# Side-chain changes in a minibinder against CheD

The target is the probable chemoreceptor glutamine deamidase CheD from Alphaproteobacteria.

Target sequence: MVTPIREEFIHVIQGQFRIADKSTQVLSTLLGSCVAACMSDPVLGIGGMNHFLLPGNDPNSTNNVKYGAHSMEQLVNALLRRGAARERLEAQLFGGANIVQGLTKIGDSNCLFARKFVQDEGFKLVREDLGGTRGRKIRFKPSTGAVVVEPIDALAADTATRSPSRRSPSVTSGDVDLF

Starting binder sequence: SNELRLLAYRRLGRDRRVITFRFDGEEYVLDVVVDGDTITLVATAGDEELVLVVRRDDDRRTEARFEGLDGPRRDVVAHLIANVYLYAVLVLDQ

Predicted structure:
């Protein structure tokens, strides 16, 4: 089987984490003010991604610390259960943009929490791309550790009026798309 | 769990999208209308409503106006609906 196998894209939505343990798997997400942690064991070539938004704007509040820690611990524990070595885990952090000016800086709170968690837990932070005013589309391939970051400006009016390239899905009550 | 769950998505012509989703135990209906440089996002859940009006000016600045929710919950919900709209435009419309 030398023929290139089509990559399997696994989309990660807010509040979710996903694991990729096959070399054909790519984790992807869209980030506005949310943060994604991309974590991988470079020896095993496995990793995972979460996608979280803290419920408030104080990263040190009890609720925010509890929620953010839970989100990160779920991801880490799932990797450890798959055989990852905690000391080998590498972290990359993305997102936390202020895509609508005039709102409080919840993205900054997400960034501060994520950096602090990685630092306090002793994970190796090998890359971050946080903050700013533009959203991000990211694709993470844990087997190589590579992350491709594409900036986006989806709230610009010219982006919002652009015709879709394909027919939009029509979803009725009770249907669940990829969220 | 505070997981975001999309329940329904309907595109009503080029300039209007309606997205139903669940977050933090609440079901929201997000109605988005684009009119020129203005995007109006109206999120409702029960008796609560958040109106977010986003306008891109000539200097590429984005202004936001809010009605309804107050305090930290307003800002969380405002960021949430912006993210949901982003997903609809860049993923669901593909």
């Amino acid at each position: 089987m030398v023929t290139p196998i089509r990559e399997e894209f696994i989309h990660v939505i807010q509040g979710q984490f996903r694991i990729a343990d096959k070399s054909t798997q790519v984790l992807s997400t869209l980030l506005g003010s949310c943060v994604a942690a991309c974590m991988s064991d470079p020896v095993l070539g496995i990793g995972g991604m979460n996608h979280f938004l803290l419920p408030g704007n104080d990263p040190n509040s009890t609720n925010n610390v509890k929620y953010g820690a839970h989100s990160m611990e779920q991801l880490v524990n799932a990797l450890l259960r798959r055989g990852a070595a905690r000391e080998r885990l590498e972290a990359q952090l993305f997102g936390g943009a202020n895509i609508v000016q005039g709102l409080t800086k919840i993205g900054d709170s997400n960034c501060l929490f994520a950096r602090k968690f990685v630092q306090d837990e002793g994970f190796k932070l090998v890359r971050e791309d946080l903050g700013g005013t533009r959203g991000r589309k990211i694709r993470f391939k844990p087997s190589t550790g590579a992350v491709v970051v594409e900036p986006i400006d989806a709230l610009a009016a010219d982006t919002a009026t652009r015709s879709p390239s394909r027919r939009s899905p029509s979803v009725t009550s009770g249907d669940v798309d990829l969220f | 769990s505070n997981e975001l769950r999309l329940l329904a998505y309907r595109r009503l012509g080029r300039d209007r999208r309606v997205i139903t989703f669940r977050f933090d135990g609440e079901e929201y209906v997000l109605d988005v209308v684009v009119d020129g440089d203005t995007i109006t996002l109206v999120a409702t859940a029960g008796d609560e409503e958040l109106v977010l009006v986003v306008r891109r000016d000539d200097d590429r600045r984005t202004e936001a106006r809010f009605e309804g929710l107050d305090g930290p919950r307003r800002d969380v919900v405002a960021h949430l609906i912006a993210n949901v709209y982003l997903y609809a435009v860049l993923v669901l419309d593909q």

All structures and outcomes described here are computed predictions, not experimental measurements.

## A8R and H79W

The first candidate combines A8R and H79W, and its predicted binding is weaker than that of the starting design, which remains the reference. Binder A8, in strand 1, has no lasting target contact, whereas H79, in the helix, lies against target S33, L103 and I106 and hydrogen bonds to the T104 backbone. The candidate cannot be placed reliably on CheD. Tryptophan may crowd the histidine site, but the two changes cannot be separated.

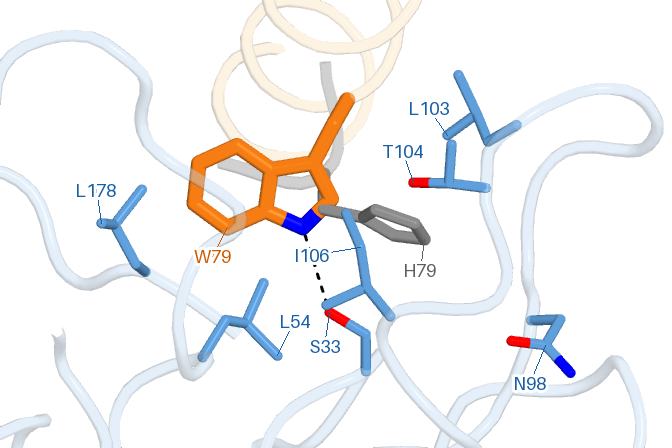
H79W near target S33, L103, T104 and I106, with the old side chain gray, the new one orange and target residues blue. Each close-up shows one of several predicted models, with close polar atoms joined by dashes; the description keeps to bonds found in a majority of the models.

## L6W

L6W leaves predicted affinity essentially unchanged and is not kept. Leucine and tryptophan at this strand 1 position both rest on target F179, so the larger ring appears to add little.

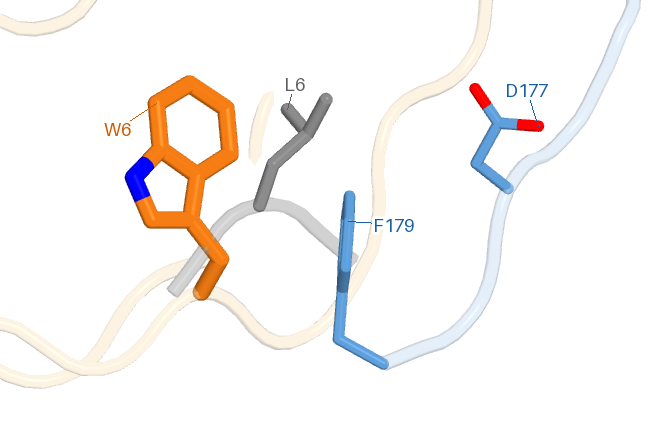
L6W beside target D177 and F179.

## R61W

R61W is predicted to stabilize the complex and enters the reference. In strand 6, arginine only grazes target Q101. With tryptophan the binder shifts: the residue contacts target V100 and A154, and its backbone hydrogen bonds to those of I99 and Q101. Neighboring binder R60 also engages this loop. The indole plausibly suits the nonpolar surface and holds the strand where the backbones can pair.

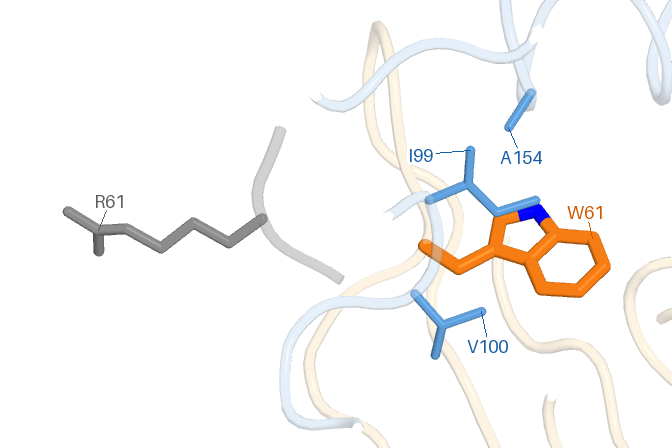
R61W with target I99, V100 and A154, the old binder superposed on the new pose.

## N83S

Predicted affinity is lower with N83S, so asparagine stays. This helix residue sits at the fringe of target G32, S33, C34 and I99, while serine instead contacts target F179 and bonds to its backbone. Binder R60 loses target N98 and Q101, and binder W61 loses target A154, which may outweigh the new contacts with the target's tail.

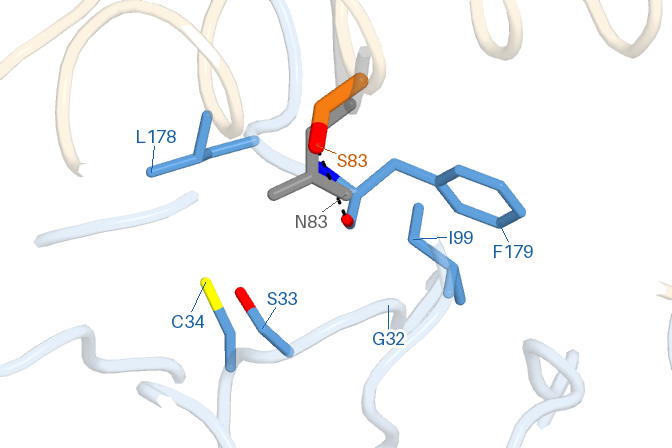
N83S among target G32, S33, C34, I99 and F179.

## R17Q

R17Q is predicted to diminish binding and is dropped. The strand 2 arginine touches and hydrogen bonds to target T161. Glutamine holds no persistent contact, perhaps because it is too short.

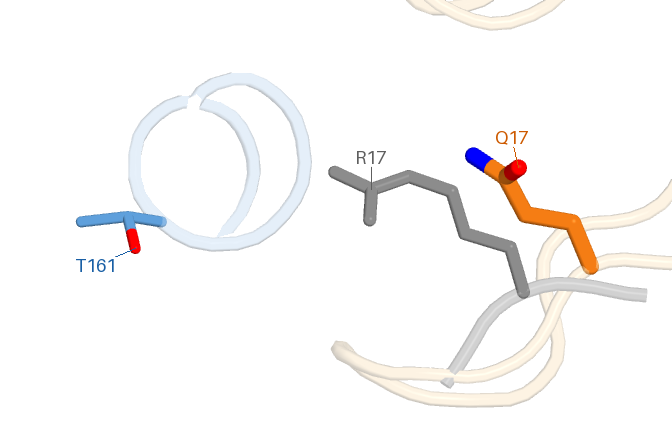
R17Q and target T161.

## W61D

W61D is predicted to destabilize the complex, and the reference keeps tryptophan. Aspartate retains neither the packing on target V100 and A154 nor the backbone pairing with I99 and Q101, and the binder moves. Both charged residues tried here fare worse than tryptophan, suggesting that the site prefers a broad nonpolar side chain.

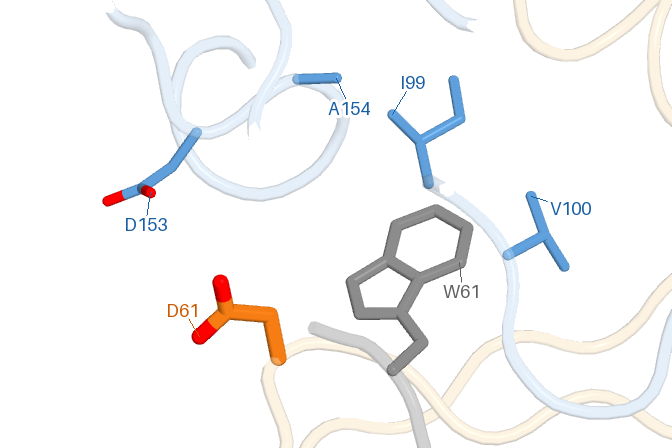
W61D with target I99, V100, D153 and A154.

## L90Y

With L90Y, predicted binding is much stronger, and this candidate becomes the reference. Leucine, late in the helix, contacts target L30, I152 and A157. Tyrosine keeps the first two, reaches A156, and hydrogen bonds to the target D153 backbone and, through its own backbone, to target K137.

The pose also shifts, bringing binder E3 onto target Q16 and binder L4 and L6 onto target I13, at the cost of some hydrogen bonds to the target's N98–T104 loop. The gain may reflect both this reseating and a side chain that combines packing with a polar tip.

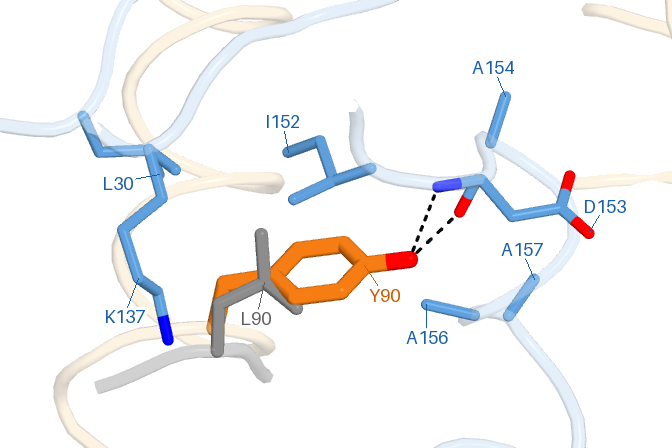
L90Y among target L30, K137, I152, D153 and A156.

## N2I and H79Q

Together, N2I and H79Q make predicted affinity much lower, and neither is retained. In the binder's opening loop, isoleucine keeps the contact with target Y67 and adds P55. Glutamine still meets target L103 and I106, but hydrogen bonds to S33 instead of the T104 backbone. Binder E63 also loses its backbone pairing with target Q101. A looser hold on this loop is a plausible cause, though neither change is tested alone.

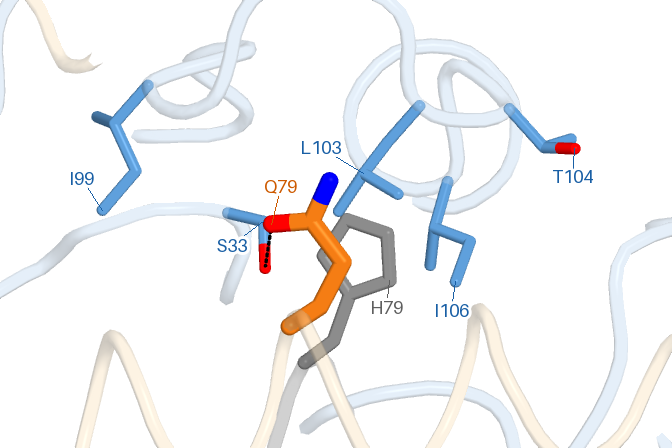
H79Q with target S33, L103, T104 and I106.

## A82I and L86M

The helix pair A82I and L86M is predicted to boost binding, and both join the reference. Alanine only skims target I99 and V100, whereas isoleucine rests on target L155. At position 86, leucine contacts target I99, while methionine spreads across L30, L31, I152 and A154. Binder N83 meanwhile switches its hydrogen bonding from target S33 to Q14. Fuller hydrophobic packing probably helps, but the credit belongs to the pair.

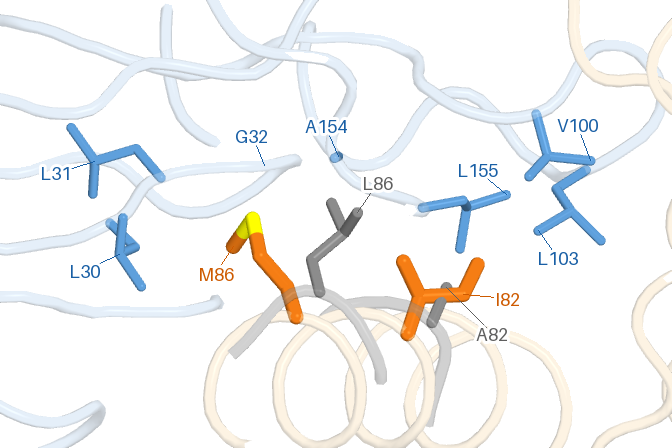
A82I and L86M near target L30, L31, V100, A154 and L155.

## R11Q

R11Q is level with the reference by the score and is not adopted. The strand 1 residue trades target P164 for R167. Binder L7 and Y9 lose backbone pairing with target F179 and D177, hinting that these tail contacts contribute little.

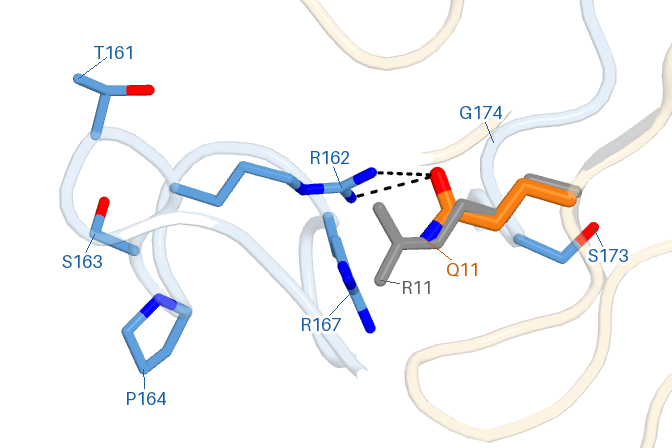
R11Q near target P164 and R167.

## R11N

Predicted binding is about the same with R11N, so arginine remains. Asparagine gives up target P164 without a steady replacement, which suggests that this contact is dispensable.

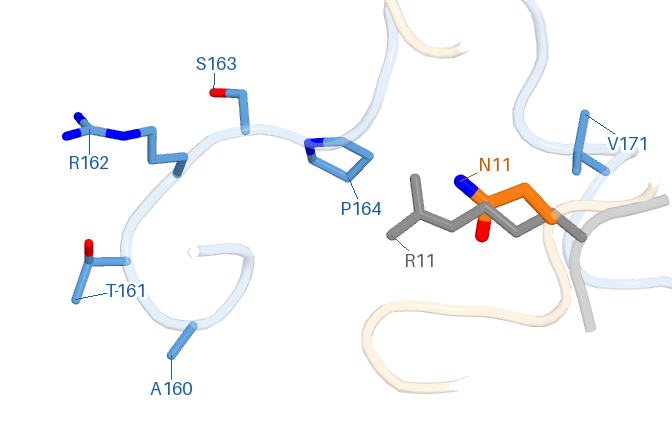
R11N beside target A160 through P164.

## L7I

L7I has no appreciable effect on predicted affinity and is set aside. Either residue in strand 1 pairs with target F179 through backbone atoms, an interaction that side-chain branching need not disturb.

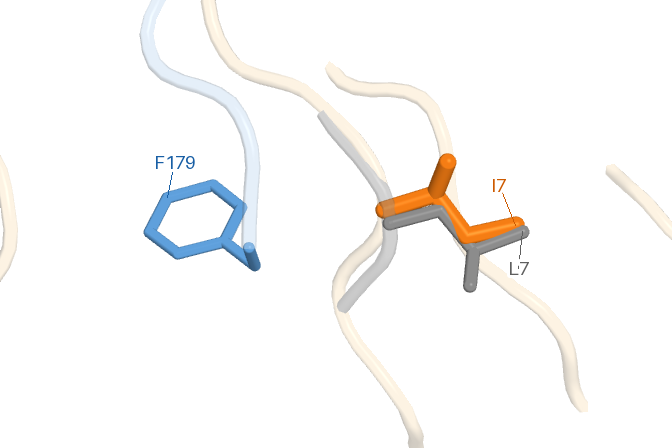
L7I and target F179.

## D75N

D75N is predicted neither to stabilize nor to destabilize the complex, and the reference stands. Both helix residues touch and hydrogen bond to target T104, so the negative charge seems unnecessary.

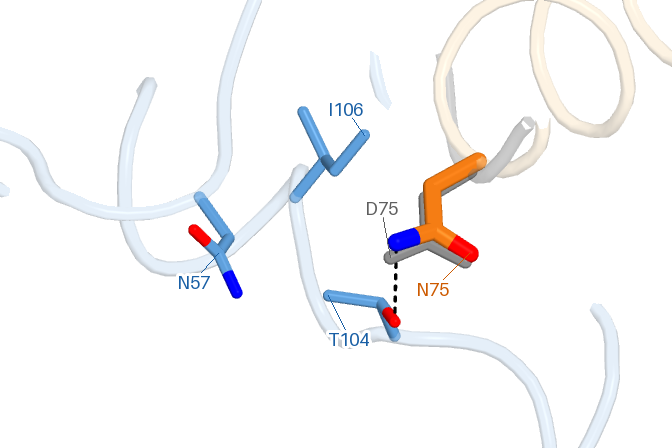
D75N with target N57, T104 and I106.

## Y87F

The Y87F candidate is comparable by the score and is not carried forward. Tyrosine in the helix lies against target H11 and I13, and phenylalanine keeps H11. The ring appears sufficient without its hydroxyl.

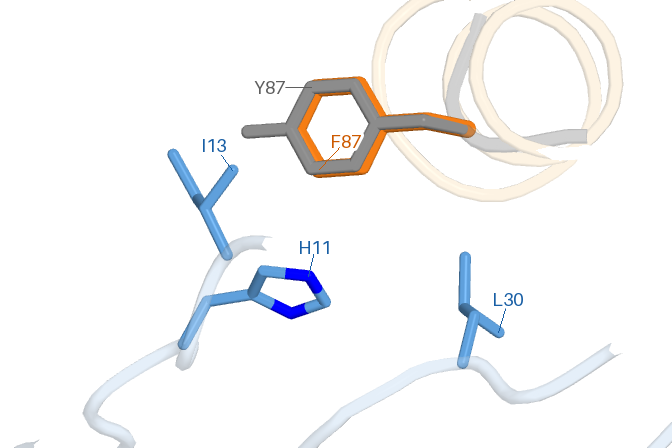
Y87F near target H11, I13 and L30.

## Y87F and Y90N

Combining Y87F with Y90N leaves predicted binding similar, and the reference keeps both tyrosines. Phenylalanine here contacts both target H11 and I13. Asparagine retains target L30, loses I152 and A156, and hydrogen bonds to the backbone of A154 instead of D153. An aromatic ring at position 90 thus seems optional in this setting. A side chain able to bond to this stretch of backbone, as leucine's cannot, may matter more.

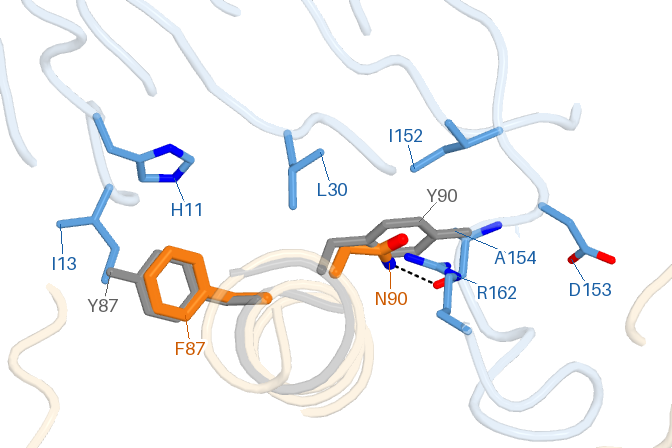
Y87F and Y90N with target H11, I13, L30, D153 and A154.

## R56A

R56A is predicted to destabilize the complex severely and is rejected. The strand 5 arginine lies against target A157, while alanine contacts L155. Nearby, binder V54 loses target V100, binder W61 loses its hydrogen bond to target D153, and binder E63 no longer pairs with target Q101. Other contacts form, including backbone pairing of binder W61 with target I99, so the contacts do not fully explain the size of the loss. Arginine may help organize this part of the sheet.

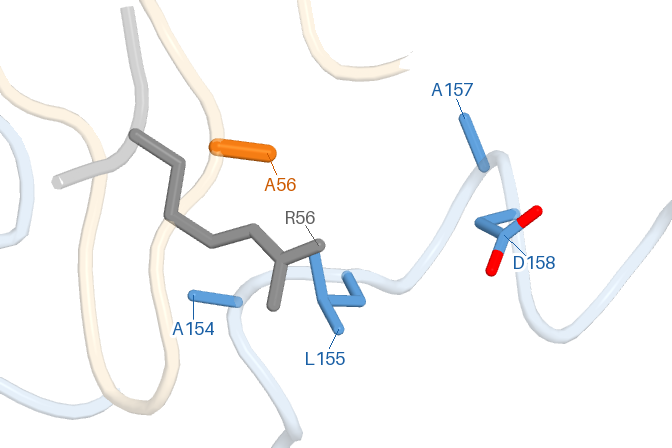
R56A near target A154, L155, A157 and D158.

## The final design

The best design carries R61W, A82I, L86M and L90Y. Its predicted binding is much stronger than that of the start, and its interface is modelled with confidence.

Final binder sequence: SNELRLLAYRRLGRDRRVITFRFDGEEYVLDVVVDGDTITLVATAGDEELVLVVRRDDDRWTEARFEGLDGPRRDVVAHLIINVYMYAVYVLDQ

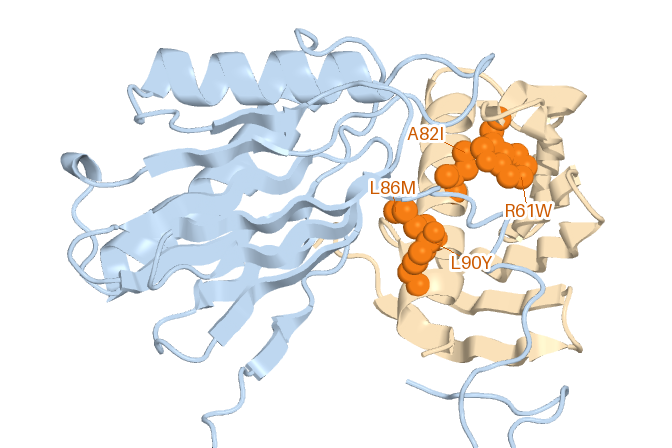
The final complex, with CheD pale blue, the binder pale orange and side chains that differ from the start as orange spheres.

## What the predictions favor against CheD

On the binder's sheet, the predictions favor tryptophan at position 61, covering target V100, L155 and A157 while strand 6 pairs with target Q101. They also favor keeping arginine at binder positions 56 and 17.

On the helix, they favor isoleucine at 82 together with methionine at 86, facing the hydrophobic target residues L30, L31, I152 and L155. Binder position 90 appears to suit a residue that both touches target L30 and hydrogen bonds to the backbone around target D153 and A154. Binder N83 is best retained, as probably is H79, although its replacements occur only in paired changes.

Binder positions 6, 7, 11, 75 and 87 tolerate the substitutions tried without predicted gain. The changes to avoid are a charged residue at 61, shorter side chains at 17, 83 and especially 56, and probably any that loosen the overall hold on the target loop from N98 to T104.